# Designing a nanobody against a Myxococcaceae carrier domain

The target is a carrier domain-containing protein from Myxococcaceae.

Target sequence: MDADAKFDEKVLSLLTATLPGPLKQTRITPELSLRKDLGIDSLGVAAFVFRLEDAFGIEIGDLVLAIDVARLDTVGDVLEVSRQIVARARATQGE

Starting nanobody, numbered sequentially like the target and not by an antibody scheme: EVQLVESGGGLVQAGGSLRLSCVASGITVSDHVMAWYRQPPGNERDWVATIVDDMTRYADSVKGRFTVSRDNAKNTLYLQMNSLEPEDTATYYCWDVNNNIWGQGTLVTVSS

Predicted complex (target, then binder):
């Protein structure tokens, strides 16, 4: 199992934690819409990013405030932006 | 029309405490990503704190001393500032991130 698949699994579990009430049995796939399929709005995206910080031991400061500008639509978008966030945070921390 | 009005600034001695308020109209603060920024004299605005739902984040320089909160009944965002230092001297702004709307700011001066 490659590192990208393990990363994606971890991110998807964090995203599941932001799902509203009638949620859990939903199989999350990259093509699902955050708003239409999962009921996740911009507040939920911000909450997800806070969970991402905690899970990966990173701090992105006020960058979380720029996430709405990225205009995330699908789960696939979340996976890609999460890779960019973690990679950028590790580069800043000297990794 | 969205309006944010900060208040509670003033002159305080080092080690003291102050609570800032940001009263909002035209939005419901609990539905938005809200933040506090500060602008020290002659410098750029610096991030202080963010509140999203029940979660909060703080700049390293204020962690453990400042607390952001809100009162939904009054549609008001607060910043409780304890153990103030001269370096905290700045104009403090609240920001409705969703609408990109800033308040007018309230000046905090911390003397040694």
């Amino acid at each position: 199992m490659d590192a990208d698949a393990k990363f994606d699994e971890k991110v998807l579990s964090l995203l599941t934690a932001t799902l509203p009430g009638p949620l859990k049995q939903t199989r999350i796939t990259p093509e699902l819409s955050l708003r239409k399929d999962l009921g996740i709005d911009s507040l939920g995206v911000a909450a997800f990013v806070f969970r991402l910080e905690d899970a990966f031991g990173i701090e992105i400061g006020d960058l979380v405030l720029a996430i709405d500008v990225a205009r995330l639509d699908t789960v696939g978008d979340v996976l890609e932006v999460s890779r960019q966030i973690v990679a950028r945070a590790r580069a800043t921390q000297g990794e | 029309e969205v309006q944010l009005v900060e208040s509670g600034g003033g002159l305080v001695q080092a080690g003291g405490s102050l609570r800032l308020s940001c009263v909002a109209s035209g939005i419901t603060v609990s539905d938005h990503v809200m933040a506090w920024y500060r602008q020290p004299p002659g410098n750029e605005r610096d991030w202080v704190a963010t509140i999203v739902d029940d979660m909060t984040r703080y700049a390293d320089s204020v962690k453990g001393r400042f607390t952001v909160s809100r009162d939904n009944a009054k549609n008001t965002l607060y910043l409780q500032m304890n153990s103030l230092e001269p370096e905290d001297t700045a104009t403090y702004y609240c920001w409705d991130v969703n609408n990109n709307i800033w308040g007018q700011g309230t000046l905090v001066t911390v003397s040694s």

All structures and binding effects described here are predicted by computation, and none has been measured in the laboratory.

## CDR2 and the helix around target Phe50

The first variant carries Thr50→Phe in the binder's CDR2, and it comes out behind the starting design in the prediction. Thr50 rests against the target's Phe50. Pairing aromatic rings can be favorable, but phenylalanine needs much more room than threonine, and this variant cannot be placed reliably on the target. The starting design remains the parent, the best design so far and the one that receives the next edit.

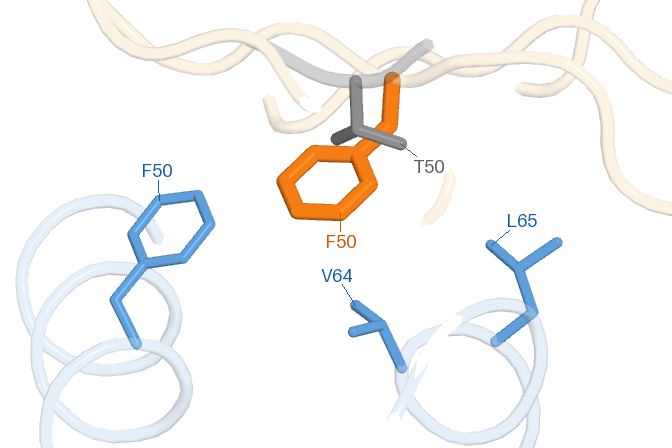
Binder Thr50→Phe near target Phe50, Val64 and Leu65, with the old side chain in gray, the new one in orange and target residues in blue. Each close-up shows one of several predicted models, with close polar atoms joined by dashes; the text goes by what most predictions agree on, which may be fewer bonds.

Met55→Phe, also in CDR2, comes out behind in the prediction. The parent's methionine lies across target Ala47 and Phe50, on the surface of a helix. The ring leaves the binding position uncertain, perhaps because it cannot bend to follow that surface.

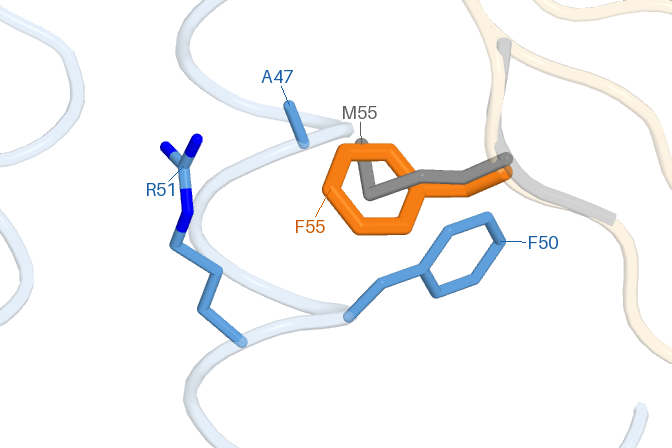
Binder Met55→Phe with target Ala47, Phe50 and Arg51.

With Met55→Leu, the prediction again puts the variant behind. Leucine is hydrophobic and close to methionine in size, yet no dependable complex emerges. The fit against target Ala47 and Phe50 may depend on a slender, unbranched chain.

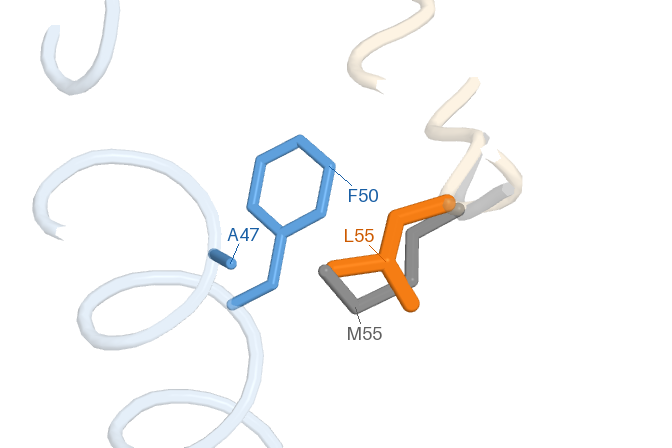
Binder Met55→Leu, laid onto the parent's pose, with target Ala47 and Phe50.

The next variant joins Asp31→Ser and Val33→Ile in CDR1 with Thr50→Ile in CDR2, and it comes out behind in the prediction. In the parent, Asp31 has no consistent partner, Val33 only grazes target Leu43, Ala46 and Leu65, and Thr50 meets target Phe50. The variant's placement is too uncertain to show what the new side chains do, and no single edit can be blamed.

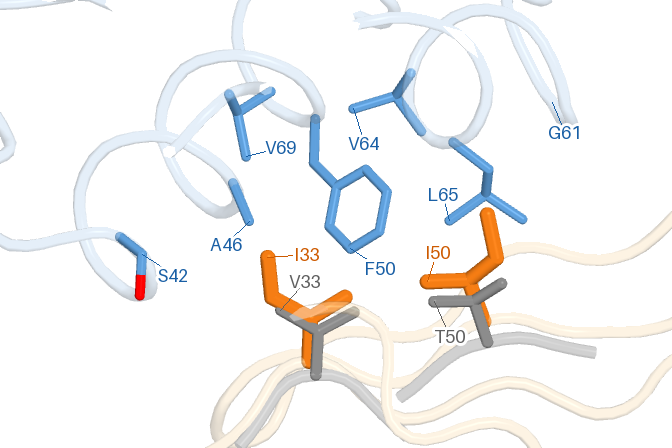
Binder Thr50→Ile and Val33→Ile among target residues including Ser42, Ala46, Phe50 and Leu65.

## The loops around target Leu43 and Phe50

Asp53→Leu, in CDR2, comes out far ahead in the prediction. The aspartate hardly reaches target Leu43, whereas the leucine sits firmly against it. A carboxylate is costly to remove from water and gains little beside a hydrocarbon, so the likely benefit is that one nonpolar side chain now covers another. In the new model, binder Val33 also settles against Leu43, and binder Met55 extends its contact to target Arg51. This variant becomes the parent.

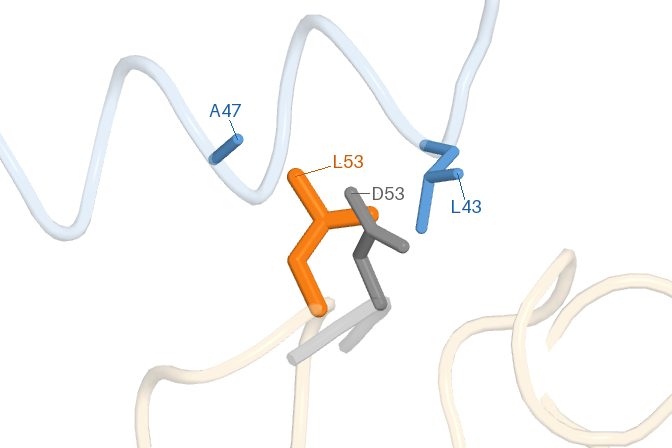
Binder Asp53→Leu with target Leu43 and Ala47.

Thr50→Ile, made alone on this parent, comes out far behind in the prediction. Isoleucine keeps threonine's branched shape while replacing the hydroxyl with a larger nonpolar group, which would seem to suit target Phe50. The variant nevertheless has no well-defined position on the target, and the contacts do not say why.

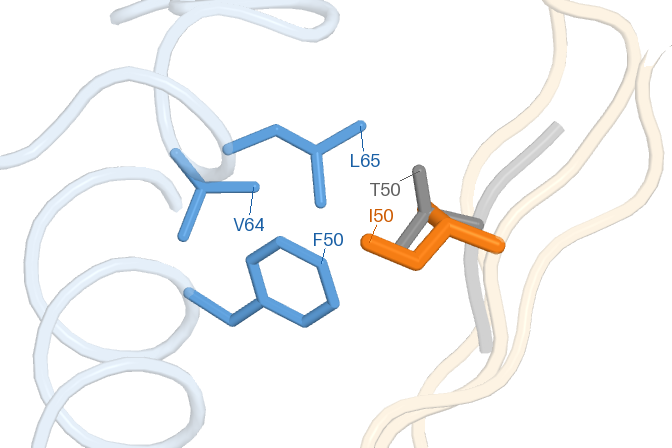
Binder Thr50→Ile with target Phe50, Val64 and Leu65.

Combining Ser30→Ile and Val33→Ile in CDR1 with Asn98→Pro in CDR3 leaves the variant about level in the prediction. Binder residue 30 only skims target Leu43, before and after. Ile33 reaches further than valine, adding target Ser42 and Ala46 to its contact with Leu43. Proline, however, cannot provide Asn98's hydrogen bond to Ser42, and the bond from framework Tyr37 to target Asp62 also disappears. Gains and losses may cancel, and the parent is kept.

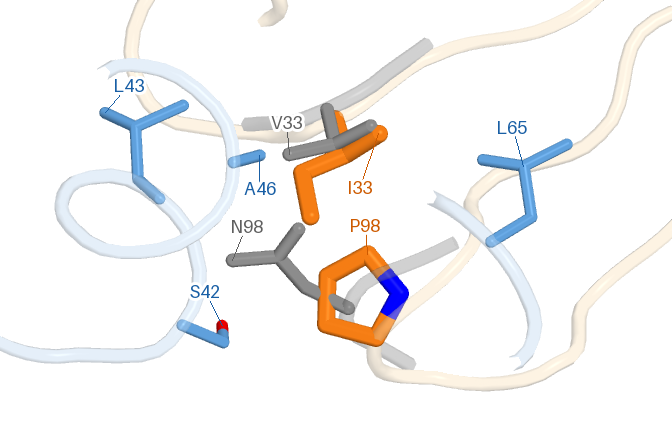
Binder Val33→Ile and Asn98→Pro with target Ser42, Leu43, Ala46 and Leu65.

Met55→Trp and Arg57→Ser in CDR2, together with Val97→Ile in CDR3, come out far behind in the prediction. The parent's Arg57 lies against target Phe50, hydrogen-bonds to its backbone, and forms salt bridges with target Glu53 and Asp54. Short, neutral serine could hardly do the same work. The variant also puts a bulky ring in place of Met55 and enlarges the side chain facing target Leu65. With no reliable complex to inspect, these possible costs cannot be separated.

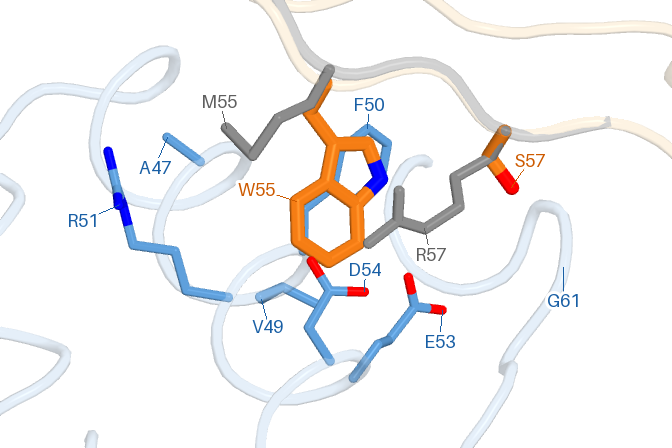
Binder Met55→Trp and Arg57→Ser, laid onto the parent's pose, near target Ala47, Phe50, Arg51, Glu53 and Asp54.

A variant with Asp31→Glu and Ala35→Val in CDR1 and Leu53→Glu in CDR2 comes out behind in the prediction. Binder residue 31 stays at the fringe of target Leu43. The new Val35 presses against target Leu65, which alanine only brushed, but binder Val97 loses its own contact there. The binder's Glu53 gives up packing on Leu43 and forms a salt bridge with target Arg51. Given the earlier gain from leucine, covering Leu43 is plausibly worth more than this charge pair, although the other edits may contribute.

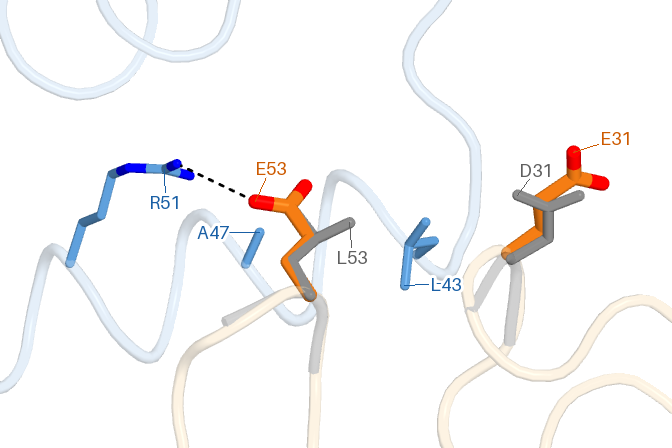
Binder Leu53→Glu and Asp31→Glu with target Leu43, Ala47 and Arg51.

## CDR1 and CDR3 beside target Ser42 and Leu43

Ser30→Glu comes out about even with the parent in the prediction. Serine and glutamate each make only glancing contact with target Leu43. This CDR1 position probably faces enough water to accommodate a charge without gaining from it, and the edit is not carried forward.

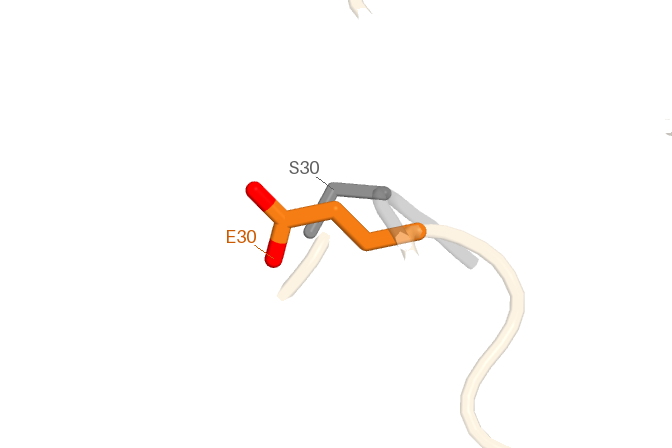
Binder Ser30→Glu, with no target residue close enough to be drawn.

The prediction places Asp31→Lys in CDR1, combined with Val97→Met and Asn98→Leu in CDR3, behind the parent. Reversing the charge at binder position 31 brings no new partner, and Met97 meets target Leu65 as valine did. Leu98 has no polar group to maintain the hydrogen bond to target Ser42, and binder Tyr37 loses its bond to target Asp62. The same bonds vanished in the level variant containing Pro98, but here there is no added packing from Ile33 that might compensate.

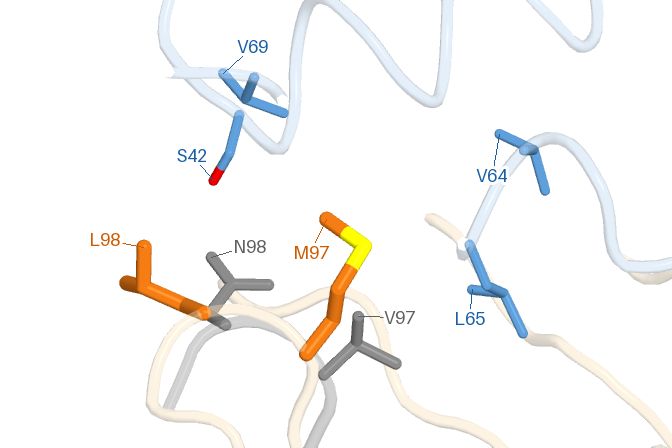
Binder Val97→Met and Asn98→Leu with target Ser42, Val64, Leu65 and Val69.

Val33→Ala on its own comes out far behind in the prediction. Valine packs against target Leu43, while alanine scarcely reaches Leu43 or Ala46. Binder Asn98 also loses its hydrogen bond to target Ser42. The bulk of this CDR1 side chain therefore seems both to fill space against the helix and to help hold CDR3 in register.

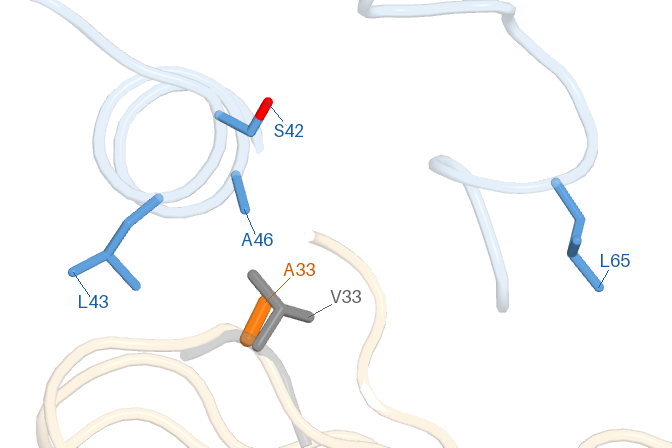
Binder Val33→Ala with target Ser42, Leu43, Ala46 and Leu65.

## The surface from target Ala46 to Leu65

His32→Val in CDR1, Thr50→Phe in CDR2 and Val97→Ile in CDR3 together come out far behind in the prediction. Binder residue 32 remains marginal to target Leu43, and Ile97 keeps the contact with target Leu65. The binder's new ring at position 50 spreads across target Phe50, Asp62, Val64 and Leu65, while binder Tyr37 no longer packs against Leu65. The ring may displace a useful neighbor, which would agree with its poor showing alone. Touching more of the target does not ensure a better fit.

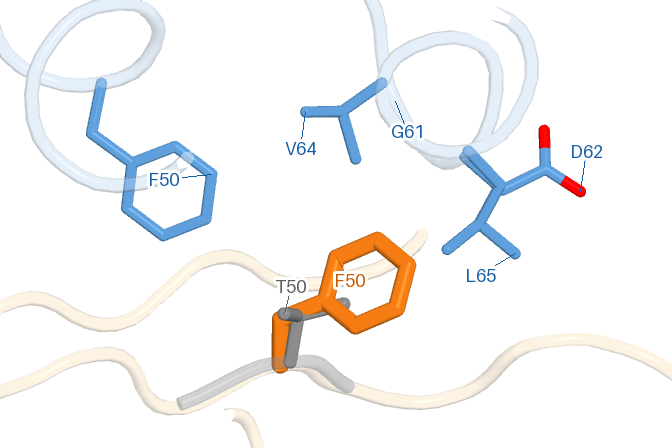
Binder Thr50→Phe with target Phe50, Gly61, Asp62, Val64 and Leu65.

For Met55→Tyr, the prediction has the variant coming out far behind. The parent's methionine runs along target Ala47, Phe50 and Arg51. Tyrosine offers a hydroxyl that could in principle bond to the arginine, but the model finds no convincing placement. As with phenylalanine and leucine, losing methionine's narrow, flexible shape is a reasonable explanation.

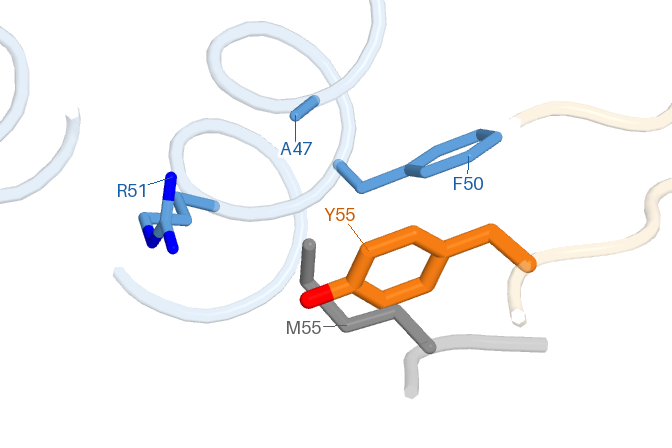
Binder Met55→Tyr with target Ala47, Phe50 and Arg51.

When Met55→Tyr is accompanied by Val33→Met and Ala35→Ile in CDR1, the variant also comes out far behind in the prediction. The added edits enlarge side chains that face target Leu43 and Leu65, respectively, and the binding position remains unresolved. Since the tyrosine fares so poorly alone, this result says little about either CDR1 edit.

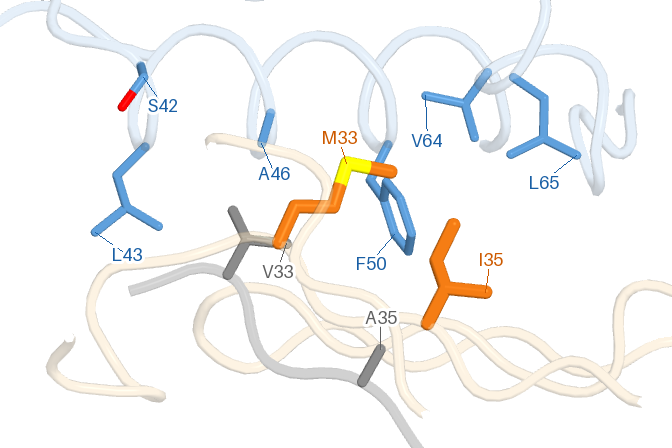
Binder Val33→Met and Ala35→Ile near target Ser42, Leu43, Ala46, Phe50, Val64 and Leu65.

Asp31→Ser, Val33→Ile and Thr50→Ile are now tried on the parent that carries Leu53, and they come out ahead in the prediction. Ser31, like the aspartate, only brushes target Leu43. Ile33 broadens the contact with Leu43 to include target Ser42 and Ala46. Ile50 keeps target Phe50 and also reaches Asp62 and Leu65, so the isoleucines together span the helix and the patch beside it. This variant becomes the parent.

The same edits came out behind on the starting design, which differed only in having aspartate at position 53. Their value thus depends on Leu53, perhaps because it anchors the binder against target Leu43. Leu53 is not enough to make Thr50→Ile favorable, since that edit alone fell far behind on the same parent. The gain belongs to the combination.

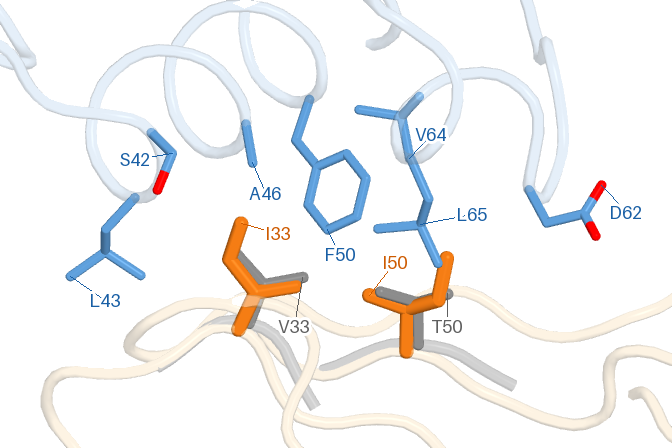
Binder Val33→Ile and Thr50→Ile with target Ser42, Leu43, Ala46, Phe50, Asp62, Val64 and Leu65.

Val97→Ala, in CDR3, comes out far behind the new parent in the prediction. Valine sits against target Leu65, which alanine can hardly reach. The loss spreads through the binder: Ile33 leaves target Ser42, Ile50 leaves target Asp62, and Tyr37 loses its hydrogen bond to Asp62. Val97 appears to be a support that keeps its neighbors seated.

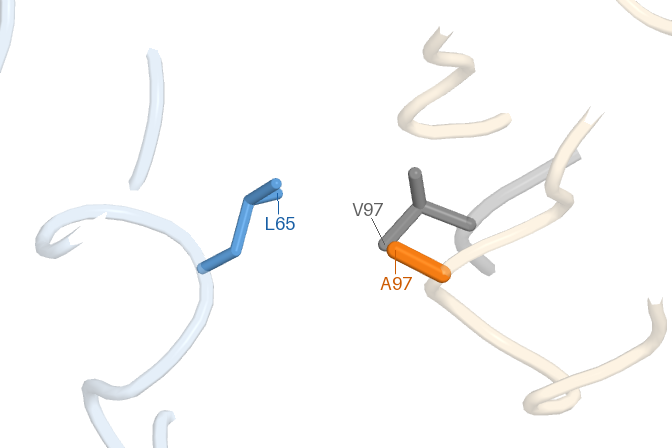
Binder Val97→Ala with target Leu65.

Ile50→Thr and Met55→Ile in CDR2, with Asn98→Asp in CDR3, come out far behind in the prediction. The edits shrink the side chain spanning target Phe50, Asp62 and Leu65, introduce a branched chain beside target Ala47, and place a charge on the hydrogen-bond partner of target Ser42. Any of these could matter, and the complex is too uncertain to tell which does.

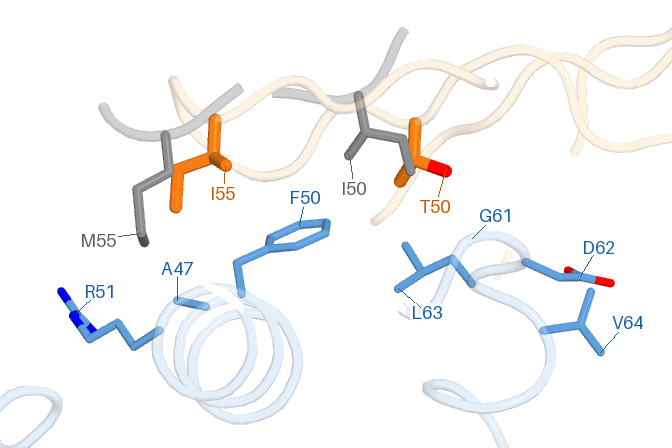
Binder Ile50→Thr and Met55→Ile among target residues including Ala47, Phe50, Arg51 and Asp62.

A variant carrying Ser31→Pro and Ile33→Val in CDR1 and Leu53→Met in CDR2 comes out far behind in the prediction. All three positions face target Leu43, with Ile33 and Leu53 supplying the close packing. Proline restricts the backbone, valine shortens the reach toward target Ser42 and Ala46, and methionine changes the shape covering Leu43. No trustworthy placement is found, so the individual effects remain unknown.

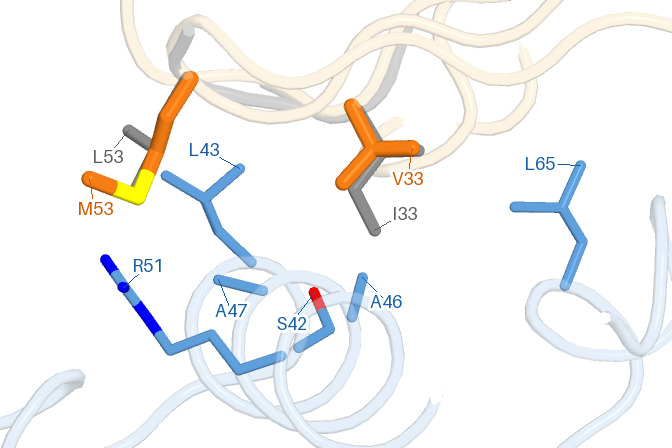
Binder Ile33→Val and Leu53→Met, laid onto the parent's pose, near target Ser42, Leu43, Ala46, Ala47, Arg51 and Leu65.

## The resulting complex

The best design carries Asp31→Ser, Val33→Ile, Thr50→Ile and Asp53→Leu. It comes out far ahead of the starting design in the prediction, and its modelled interface is moderately confident.

Its sequence is: EVQLVESGGGLVQAGGSLRLSCVASGITVSSHIMAWYRQPPGNERDWVAIIVLDMTRYADSVKGRFTVSRDNAKNTLYLQMNSLEPEDTATYYCWDVNNNIWGQGTLVTVSS

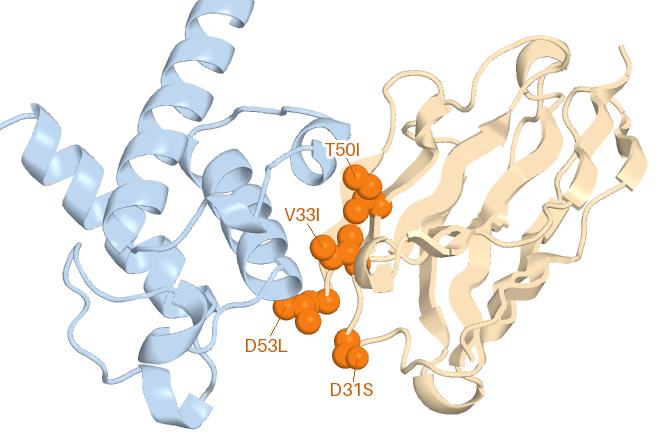
The whole final complex, with the target in pale blue, the binder in pale orange and the side chains that differ from the start as orange spheres.

## What this target wants from a binder

The predictions favor close nonpolar packing over the target's Leu43, Ala46, Ala47, Phe50 and Leu65. On the binder, Leu53 covers target Leu43, Val52 lies along the helix, and flexible Met55 rests on target Ala47 and Phe50. Isoleucines at binder positions 33 and 50 are favored in combination with Ser31 and Leu53. Binder Val97 joins Tyr37 and Trp95 around target Leu65, while binder Trp47 covers target Gly61 and Asp62.

Polar contacts border this core. Binder Arg57 pairs with target Glu53 and Asp54, Asn98 bonds to target Ser42, Tyr37 to target Asp62, and Lys63 pairs with target Glu59, despite the like charge of binder Asp60 nearby. The best design retains all of these, though none was tested by a single edit. Binder position 30 appears tolerant.

The predictions disfavor an acidic residue at binder position 53, alanine at 33 or 97, phenylalanine at 50, and rings or branched chains in place of Met55. They favor side chains that fill the available space without displacing their neighbors, with each edit judged in the design that will carry it.